Substitutions in a nanobody against a probable Fe(2+)-trafficking protein

How do you cover hydrophobic side chains while satisfying the charges and exposed backbone right beside them? That was the problem posed by this site, a mixture of helix and loop on the probable Fe(2+)-trafficking protein from the Bacteroidota/Chlorobiota group. Nothing here was measured experimentally; all structures and binding effects are computational predictions.

Target sequence: MSERLVNCVRLKAELPGLDTPPLPNELGQRIFENVSKEAWAEFLEHFKMVINEYRLDLTSPMADQVFEQKAEEFFFSDNYRMPEGYVPEKP

Starting nanobody (VHH): QVQLQESGGGLVQPGGSLRLSCAASGGSLSGYLASWVRQAPGEGREWVSSIMKKGSVAFYADSVKGRFTIARDNVKNTLYLLMDSLKSDDTAVYYCAKREYTKSGRPETHWGQGTQVTVSS

Co-folded model of the target and the binder:
């Protein structure tokens, strides 16, 4: 049961947020403030594919870097892909 | 300092099942990421499965997906790996690992001592 709402940057709606930051750093705090539980779950499903494609060892420092890089791209670079004034086709 | 101790390994026939346990002492398993890794003789280590503290989402290597299940019991401070449909290729020493951030913000991995799993026909 989550009662805290965030304006989710990924899903473009006010939705239940995470209970605590998912990472103990600035990116984690940014996700905590701007990403819903639902959008976070979508990223984790996406990351399963990244693991297999890159053959990541999740105990390694490289996997941490890839995880953070992919999370930042997934949530915060998406706004860059839609130039202002352009209305994208539906997926 | 957290210490991790694996148990539950042994000799099993192909198609059999085992449950591995990783008990934590001197600290908790509530870190960033808890994992199982295995190492067969003459091979490098192979990541098997991880479970995140947040979201309780599990990740699996393709080689074990559908056959292995990772679980965490925060009350008992124990990580599990339920292994079904075991194959000879699963023969390895299985290590539990906890990944957590240090005070400086760097993630570090704490390893257990390992438990031997042997699948022989």
């Amino acid at each position: 049961m989550s009662e805290r709402l965030v304006n989710c940057v990924r899903l473009k709606a006010e939705l239940p947020g995470l209970d605590t930051p998912p990472l103990p750093n600035e990116l984690g705090q940014r996700i905590f403030e701007n990403v819903s539980k639902e959008a976070w779950a979508e990223f984790l499903e996406h990351f399963k594919m990244v693991i297999n494609e890159y053959r990541l060892d999740l105990t390694s420092p490289m996997a941490d870097q890839v995880f953070e890089q992919k999370a930042e791209e997934f949530f915060f670079s998406d706004n860059y892909r839609m130039p202002e004034g352009y209305v994208p086709e539906k997926p | 300092q957290v210490q991790l101790q694996e148990s539950g390994g042994g000799l099993v026939q192909p198609g059999g099942s085992l449950r591995l346990s990783c008990a934590a002492s001197g600290g908790s398993l509530s870190g960033y990421l808890a994992s199982w890794v295995r190492q067969a003789p003459g091979e490098g280590r192979e990541w098997v499965s991880s479970i995140m503290k947040k979201g309780s989402v599990a990740f699996y290597a393709d080689s074990v997906k559908g056959r292995f299940t990772i679980a965490r019991d925060n009350v008992k401070n124990t990580l599990y790996l339920l292994m079904d449909s075991l194959k000879s290729d699963d023969t390895a020493v299985y290590y539990c690992a906890k990944r957590e951030y240090t005070k400086s913000g760097r993630p570090e991995t704490h390893w257990g001592q390992g438990t031997q799993v042997t699948v022989s026909s």

Numbering runs sequentially along each chain and follows no antibody scheme. Each mutant was made from the current lead and compared with it. Residues belong to the nanobody unless labelled as the target's.

Phe59Glu replaced a CDR2 ring that lay against target Leu44, Phe47, Lys48, Ile51 and Leu58. Predicted affinity decreased, and the starting design remained the current lead. The mutant could not be placed reliably on the target. A carboxylate is costly to bury among mostly nonpolar side chains, and the nearby target lysine probably could not compensate.

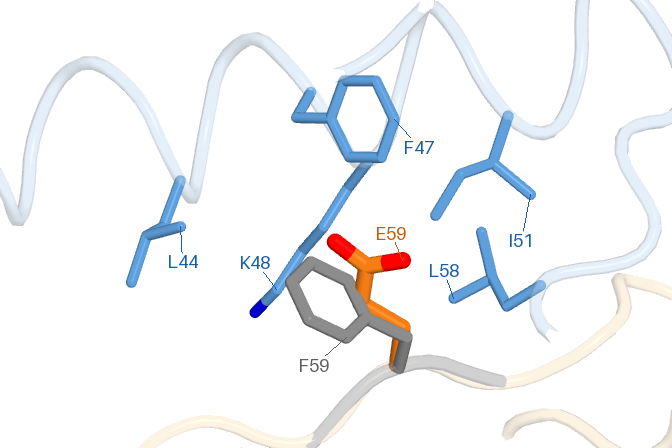
Phe59Glu laid onto the earlier pose by target Leu44, Phe47, Lys48, Ile51 and Leu58, with the old side chain gray, the new one orange and target residues blue. In every panel, a dashed line is a polar contact in that particular model; the text follows the consensus of the predictions, so the two can differ.

Arg99Lys changed a CDR3 residue that formed a salt bridge with target Asp64 and a hydrogen bond to the backbone of target Thr59. Predicted affinity increased greatly, making this the current lead. Lysine kept the salt bridge and bonded to the backbone of target Leu58 instead, while Thr109 lost its backbone bond to target Thr59. The compact ammonium group may fit between loop and acid better than a broad guanidinium.

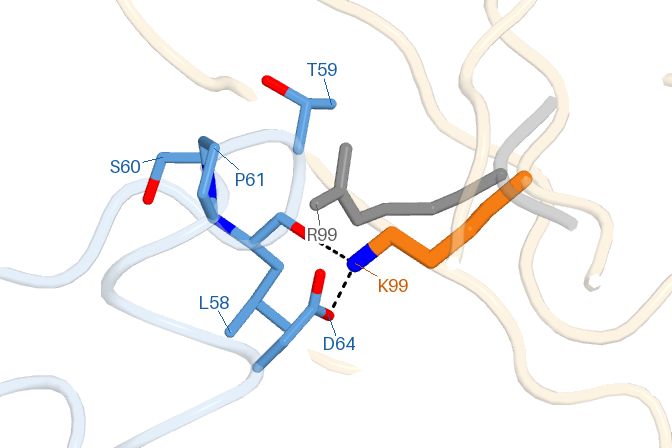
Arg99Lys beside target Leu58, Thr59, Ser60 and Asp64.

Tyr32Leu+Leu33Phe+Tyr101Ile altered two CDR1 residues, resting on target Leu23 and Leu58 respectively, and a CDR3 tyrosine touching target Leu23 and Pro24. The predicted effect was negative. Leu32 and Phe33 both reached target Phe67, but Ile101 found no stable partner, and Trp47 and Pro107 lost their respective contacts with target Asp57 and Asp64. The new packing may have come at the expense of the fit elsewhere.

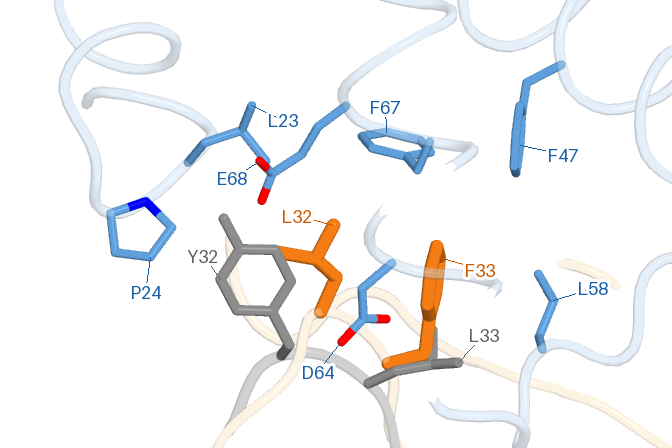
Tyr32Leu and Leu33Phe near target Leu23, Leu58, Asp64 and Phe67, with the old binder laid onto the new pose.

In Lys53Trp+Lys54Gln+Thr109Leu, the old Lys53 had no lasting contact, Lys54 hydrogen-bonded to target Thr20, and Thr109 grazed target Thr59. Predicted affinity was essentially unchanged, and the substitutions were not kept. Gln54 retained the bond and added contacts with target Pro22 and Trp40, Leu109 settled against target Thr59, and Trp53 stayed unengaged. Additional contacts alone evidently did not ensure a gain.

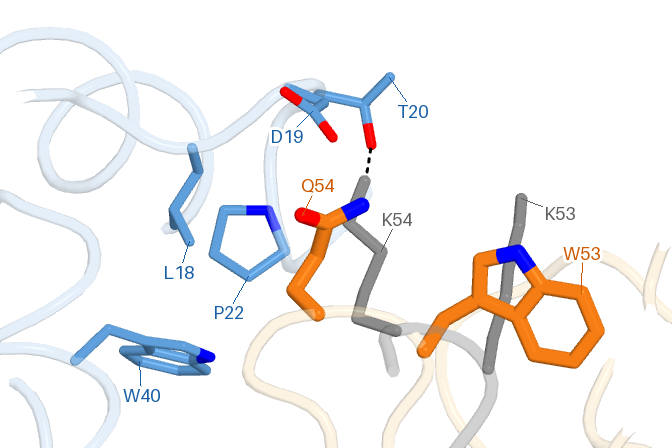
Lys54Gln and Lys53Trp with target Thr20, Pro22 and Trp40.

Ser28Thr+Ala58Thr+Thr109Ile involved a CDR1 serine with no regular partner, a CDR2 alanine brushing target Lys48, and the CDR3 threonine at the edge of target Thr59. This mutant was superior by the score and became the current lead. Ile109 packed against target Thr59, and Lys99 gained a bond to the backbone of target Ser60. Contacts at positions 28 and 58 were unchanged, so isoleucine is a plausible contributor, although it was never tested alone.

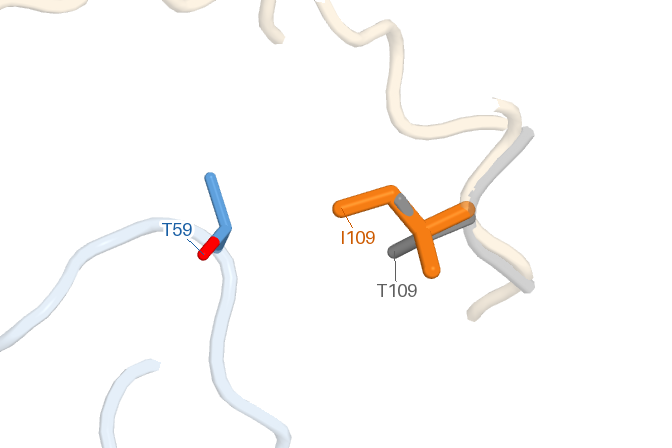
Thr109Ile next to target Thr59.

Tyr32His+Val57Met+Phe59Trp came next. In the current lead, Tyr32 hydrogen-bonded to target Asp64, Val57 touched target Leu44, and Phe59 covered target Lys48, Ile51 and Leu58. Predicted affinity decreased sharply. Met57 kept its contact and Trp59 spread further over the helix, but His32 only skimmed target Pro22 and Pro24, and Lys99 lost its backbone bonds. Extra bulk in CDR2 may have shifted the nanobody, though losing the tyrosine could also have mattered.

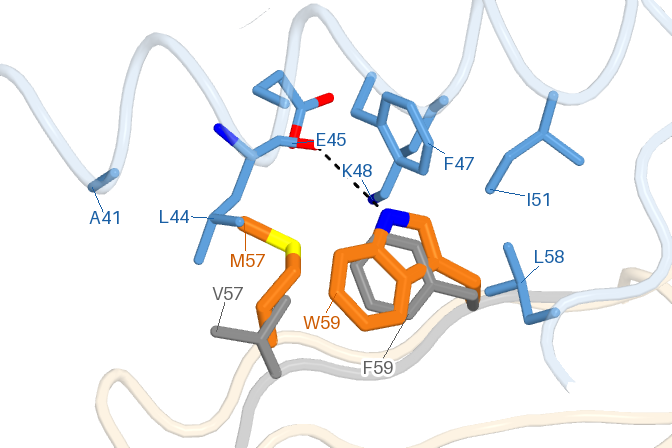
Phe59Trp and Val57Met with target Leu44, Phe47, Lys48, Ile51 and Leu58.

Tyr32Lys+Lys99Thr+Gly105Ile replaced both polar partners of target Asp64, along with a CDR3 glycine in glancing contact with target Pro24. The predicted effect was strongly negative, and no dependable binding geometry emerged. Threonine has neither the charge nor the reach of Lys99, and a lysine at position 32 apparently could not stand in, but the three effects could not be separated.

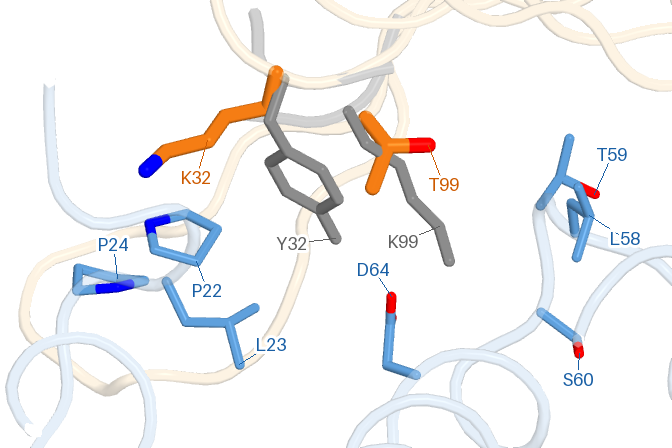
Lys99Thr and Tyr32Lys laid onto the earlier pose near target Pro24, Leu58, Ser60 and Asp64.

Tyr101Pro exchanged the CDR3 ring that sat against target Pro24. The mutant was inferior by the score. Proline touched the same target residue, so the contacts did not explain the decrease. Its smaller surface or its restriction of the loop backbone might have been responsible.

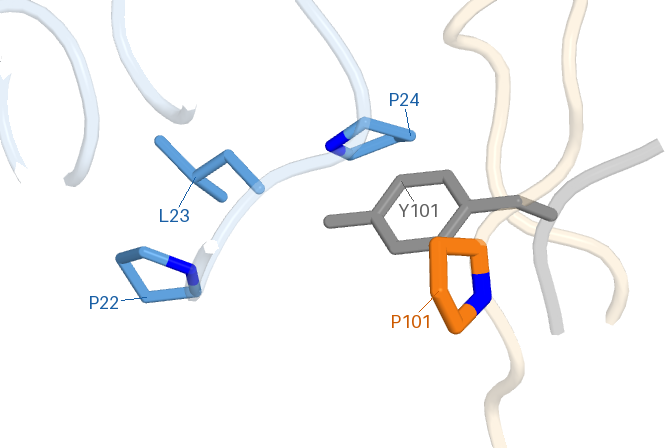
Tyr101Pro beside target Pro22, Leu23 and Pro24.

Tyr32Lys+Thr58Gln+Pro107His changed the tyrosine bonded to target Asp64, the threonine just reaching target Lys48, and a CDR3 proline lying against target Asp64. A large decrease in predicted affinity followed. His107 hydrogen-bonded to that aspartate, but Lys32 lay on target Pro22 instead, and Lys99 lost its bond to target Ser60. Gln58 remained peripheral. The histidine's bond probably could not make up for a disturbed polar network.

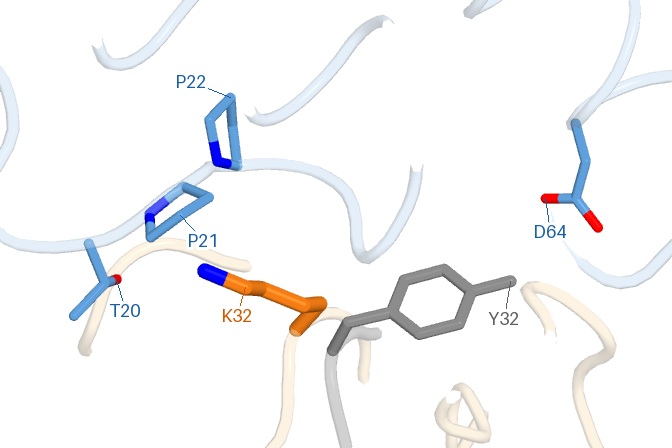
Tyr32Lys with target Thr20, Pro21, Pro22 and Asp64.

Lys99Phe changed only the lysine that linked target Asp64 with the backbone of target Leu58 and Ser60. Predicted affinity decreased steeply, and the modelled complex was too uncertain to interpret. A phenyl ring can neither form the salt bridge nor donate those hydrogen bonds, so it would probably leave these target groups poorly satisfied.

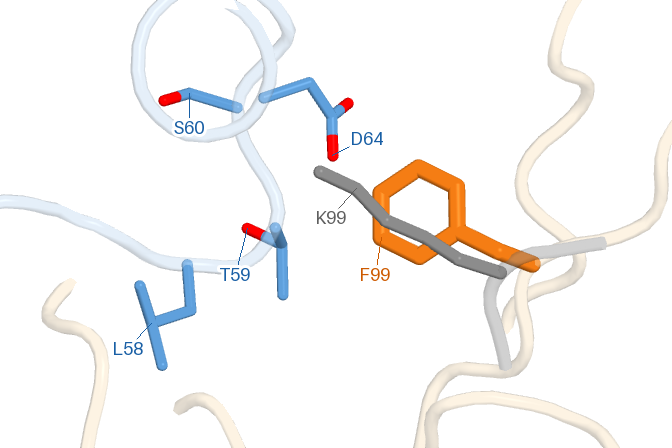
Lys99Phe laid onto the earlier pose by target Leu58, Thr59, Ser60 and Asp64.

Val57Gln+Pro107Val altered residues that packed against target Leu44 and Asp64, respectively. This pair was far inferior by the score and gave no trustworthy pose. Glutamine would bring a polar amide to a leucine surface, while valine would release the backbone constraint of proline in CDR3. Either could have contributed.

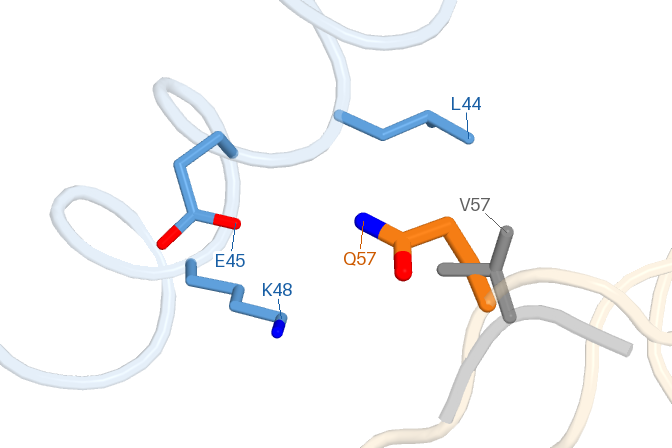
Val57Gln near target Leu44, Glu45 and Lys48.

In Ser50Lys+Thr58Ala+Tyr101Pro, the original serine sat against target Leu58, the threonine grazed target Lys48, and the tyrosine met target Pro24. The predicted effect was large and negative, with the nanobody's placement unresolved. Pro101 had already been unfavorable alone, whereas Ala58 had been present in earlier leads. A long, charged side chain crowded against target Leu58 plausibly added to the penalty.

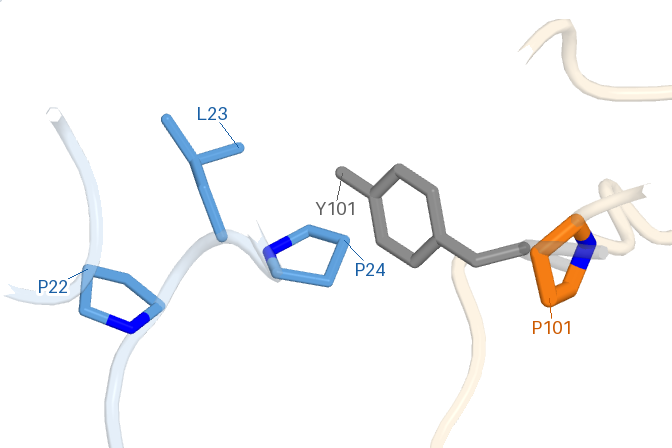
Tyr101Pro laid onto the earlier pose beside target Pro22, Leu23 and Pro24.

Thr58Tyr+Ile109Leu changed a marginal contact with target Lys48 and a closer one with target Thr59. Predicted affinity decreased. Both new residues made much the same contacts as the old, but Lys99 lost its packing against target Thr59 and its bond to target Ser60. Leucine's different branching may have altered the seating of this loop, although the tyrosine could not be excluded.

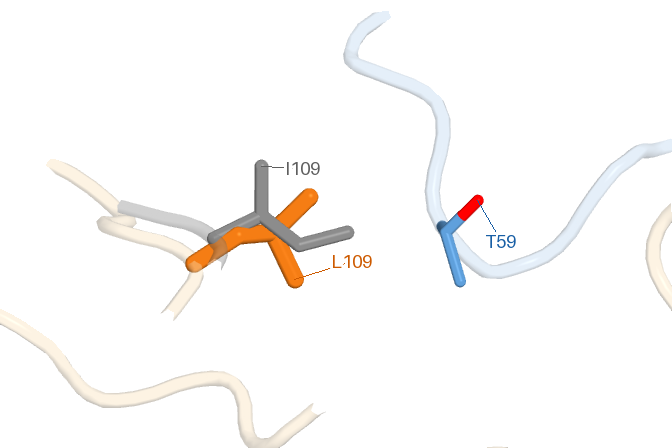
Ile109Leu next to target Thr59.

Leu33Tyr+Lys99Gln+Gly105Val replaced the leucine on target Leu58, the lysine paired with target Asp64, and the glycine bordering target Pro24. By the score it was far inferior, and no credible complex was obtained. Glutamine can donate hydrogen bonds but lacks a charge, so the result was consistent with a need for the salt bridge. Added bulk at positions 33 and 105 was another possible cause.

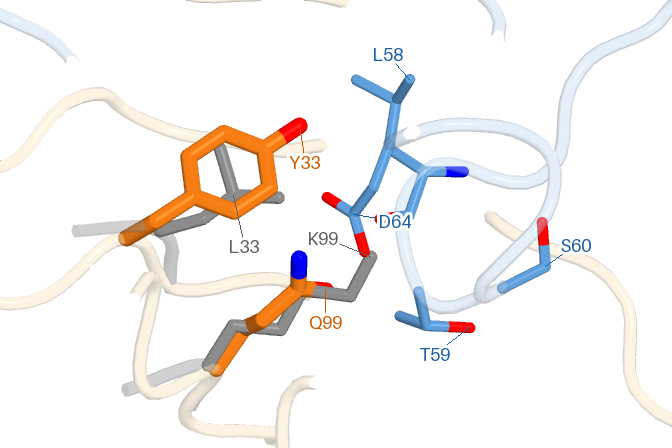
Lys99Gln and Leu33Tyr laid onto the earlier pose by target Leu58, Thr59, Ser60 and Asp64.

Tyr32Phe+Lys99Glu changed the residues that offered a hydroxyl and an ammonium group to target Asp64. Predicted affinity decreased greatly, and new contacts could not be assigned with confidence. Glutamate would face a like charge and backbone carbonyl oxygens, making repulsion a likely factor, while phenylalanine could not supply the tyrosine's hydrogen bond.

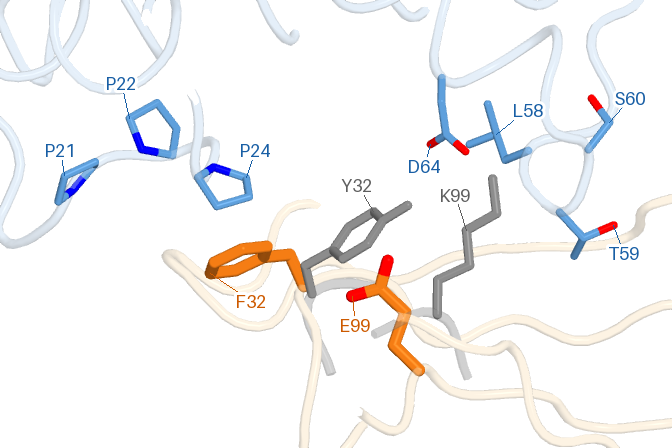
Lys99Glu and Tyr32Phe laid onto the earlier pose near target Pro22, Leu58, Ser60 and Asp64.

Gly55Thr+Ser56Asp altered neighboring CDR2 residues, neither in steady contact with the target. The predicted effect was positive, and the pair was carried forward in the current lead. Thr55 now packed against target Leu44, Lys54 gained a bond to the backbone of target Pro21, and Asp56 had no consistent partner. Together the substitutions may have extended the covered surface and adjusted the shape of the CDR2 turn.

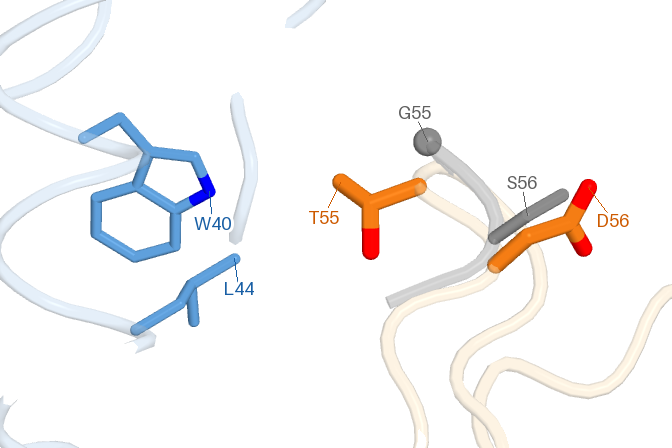
Gly55Thr and Ser56Asp with target Trp40 and Leu44.

Pro107Tyr+Ile109Leu exchanged the CDR3 residues resting on target Asp64 and Thr59. The mutant was far inferior by the score. Both replacements kept those contacts and framework Asp62 packed against target Asn52, but Tyr32 lost its hydrogen bond to target Asp64. A large ring beside the aspartate may have disrupted its partners, possibly compounding a poorer fit of Leu109.

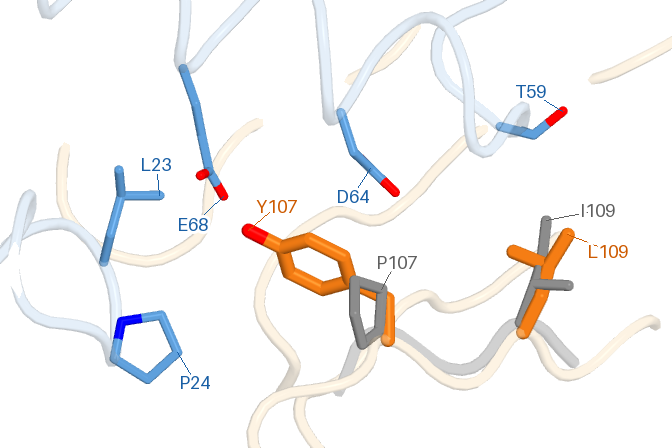
Pro107Tyr and Ile109Leu with target Pro24, Thr59, Asp64 and Glu68.

Phe59Val+Tyr101His+Gly105Asp changed the ring over target Lys48, Ile51 and Leu58, plus the tyrosine on target Pro24 and the glycine at its fringe. The decrease in predicted affinity was large, and the binding mode was uncertain. Valine is hydrophobic but may be too short to span the patch, though the CDR3 substitutions could have shared the blame.

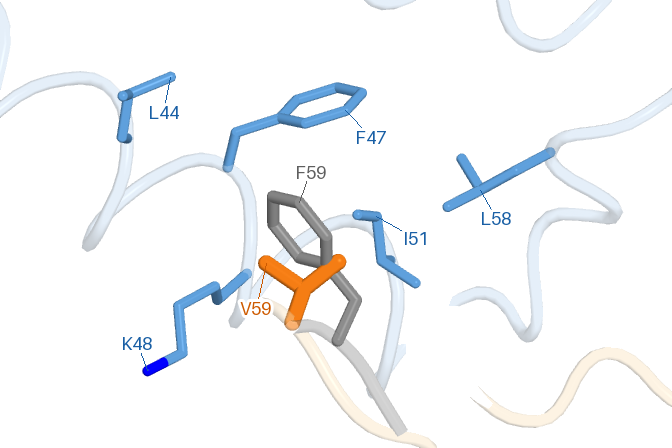
Phe59Val by target Leu44, Phe47, Lys48, Ile51 and Leu58.

Ser50Thr+Phe59Asn+Ile109Phe replaced two CDR2 residues that converged on target Leu58 and the isoleucine on target Thr59. The predicted effect was strongly negative, with no reliable placement on the target. Asparagine probably suited the nonpolar patch poorly, and the larger residues at positions 50 and 109 may have crowded the target loop.

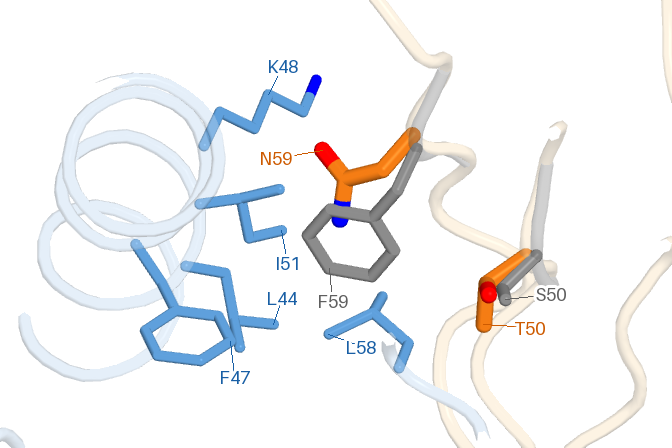
Phe59Asn and Ser50Thr laid onto the earlier pose by target Leu44, Phe47, Ile51 and Leu58.

The best design overall was Ser28Thr+Gly55Thr+Ser56Asp+Ala58Thr+Arg99Lys+Thr109Ile. It was far superior to the start by the score, and its interface was predicted with confidence.

Final sequence: QVQLQESGGGLVQPGGSLRLSCAASGGTLSGYLASWVRQAPGEGREWVSSIMKKTDVTFYADSVKGRFTIARDNVKNTLYLLMDSLKSDDTAVYYCAKKEYTKSGRPEIHWGQGTQVTVSS

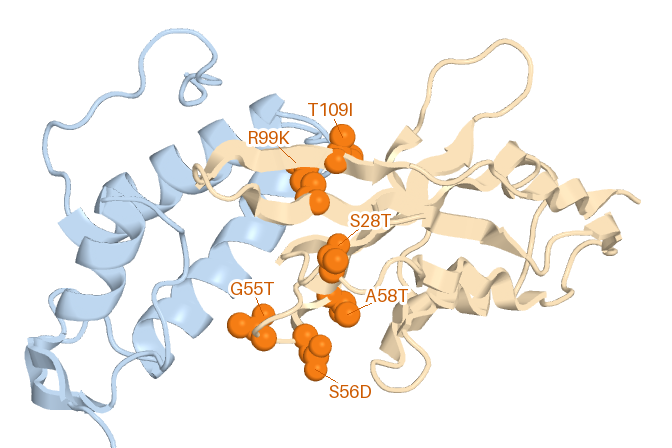
The whole final complex, with the target pale blue, the binder pale orange and side chains that differ from the start as orange spheres.

For the polar part of this site, the predictions favor lysine at position 99, where it can pair with target Asp64 while bonding to the backbone of target Leu58 and Ser60. Charge alone was insufficient, since arginine was far inferior. The preferred surroundings were Tyr32 and Pro107 at target Asp64, and Ile109 joining framework Val37 and Trp111 on target Thr59, although the evidence for positions 32, 107 and 109 came only from combined substitutions.

For the nonpolar part, they favor Phe59 across target Lys48, Ile51 and Leu58, with Leu33, Trp47 and a small Ser50 also gathered around that target leucine. Met52, Thr55 and Val57 covered target Leu44. Along the target's proline-rich loop, Tyr101 supplied an aromatic face for target Pro24, and Lys54 donated hydrogen bonds to target Thr20 and Pro21.

The predictions argue against neutral or acidic residues at position 99, small or polar ones at 59, and proline at 101. They also discourage bulkier side chains that gain packing while loosening the hydrogen bonds around target Asp64 and the neighboring loop.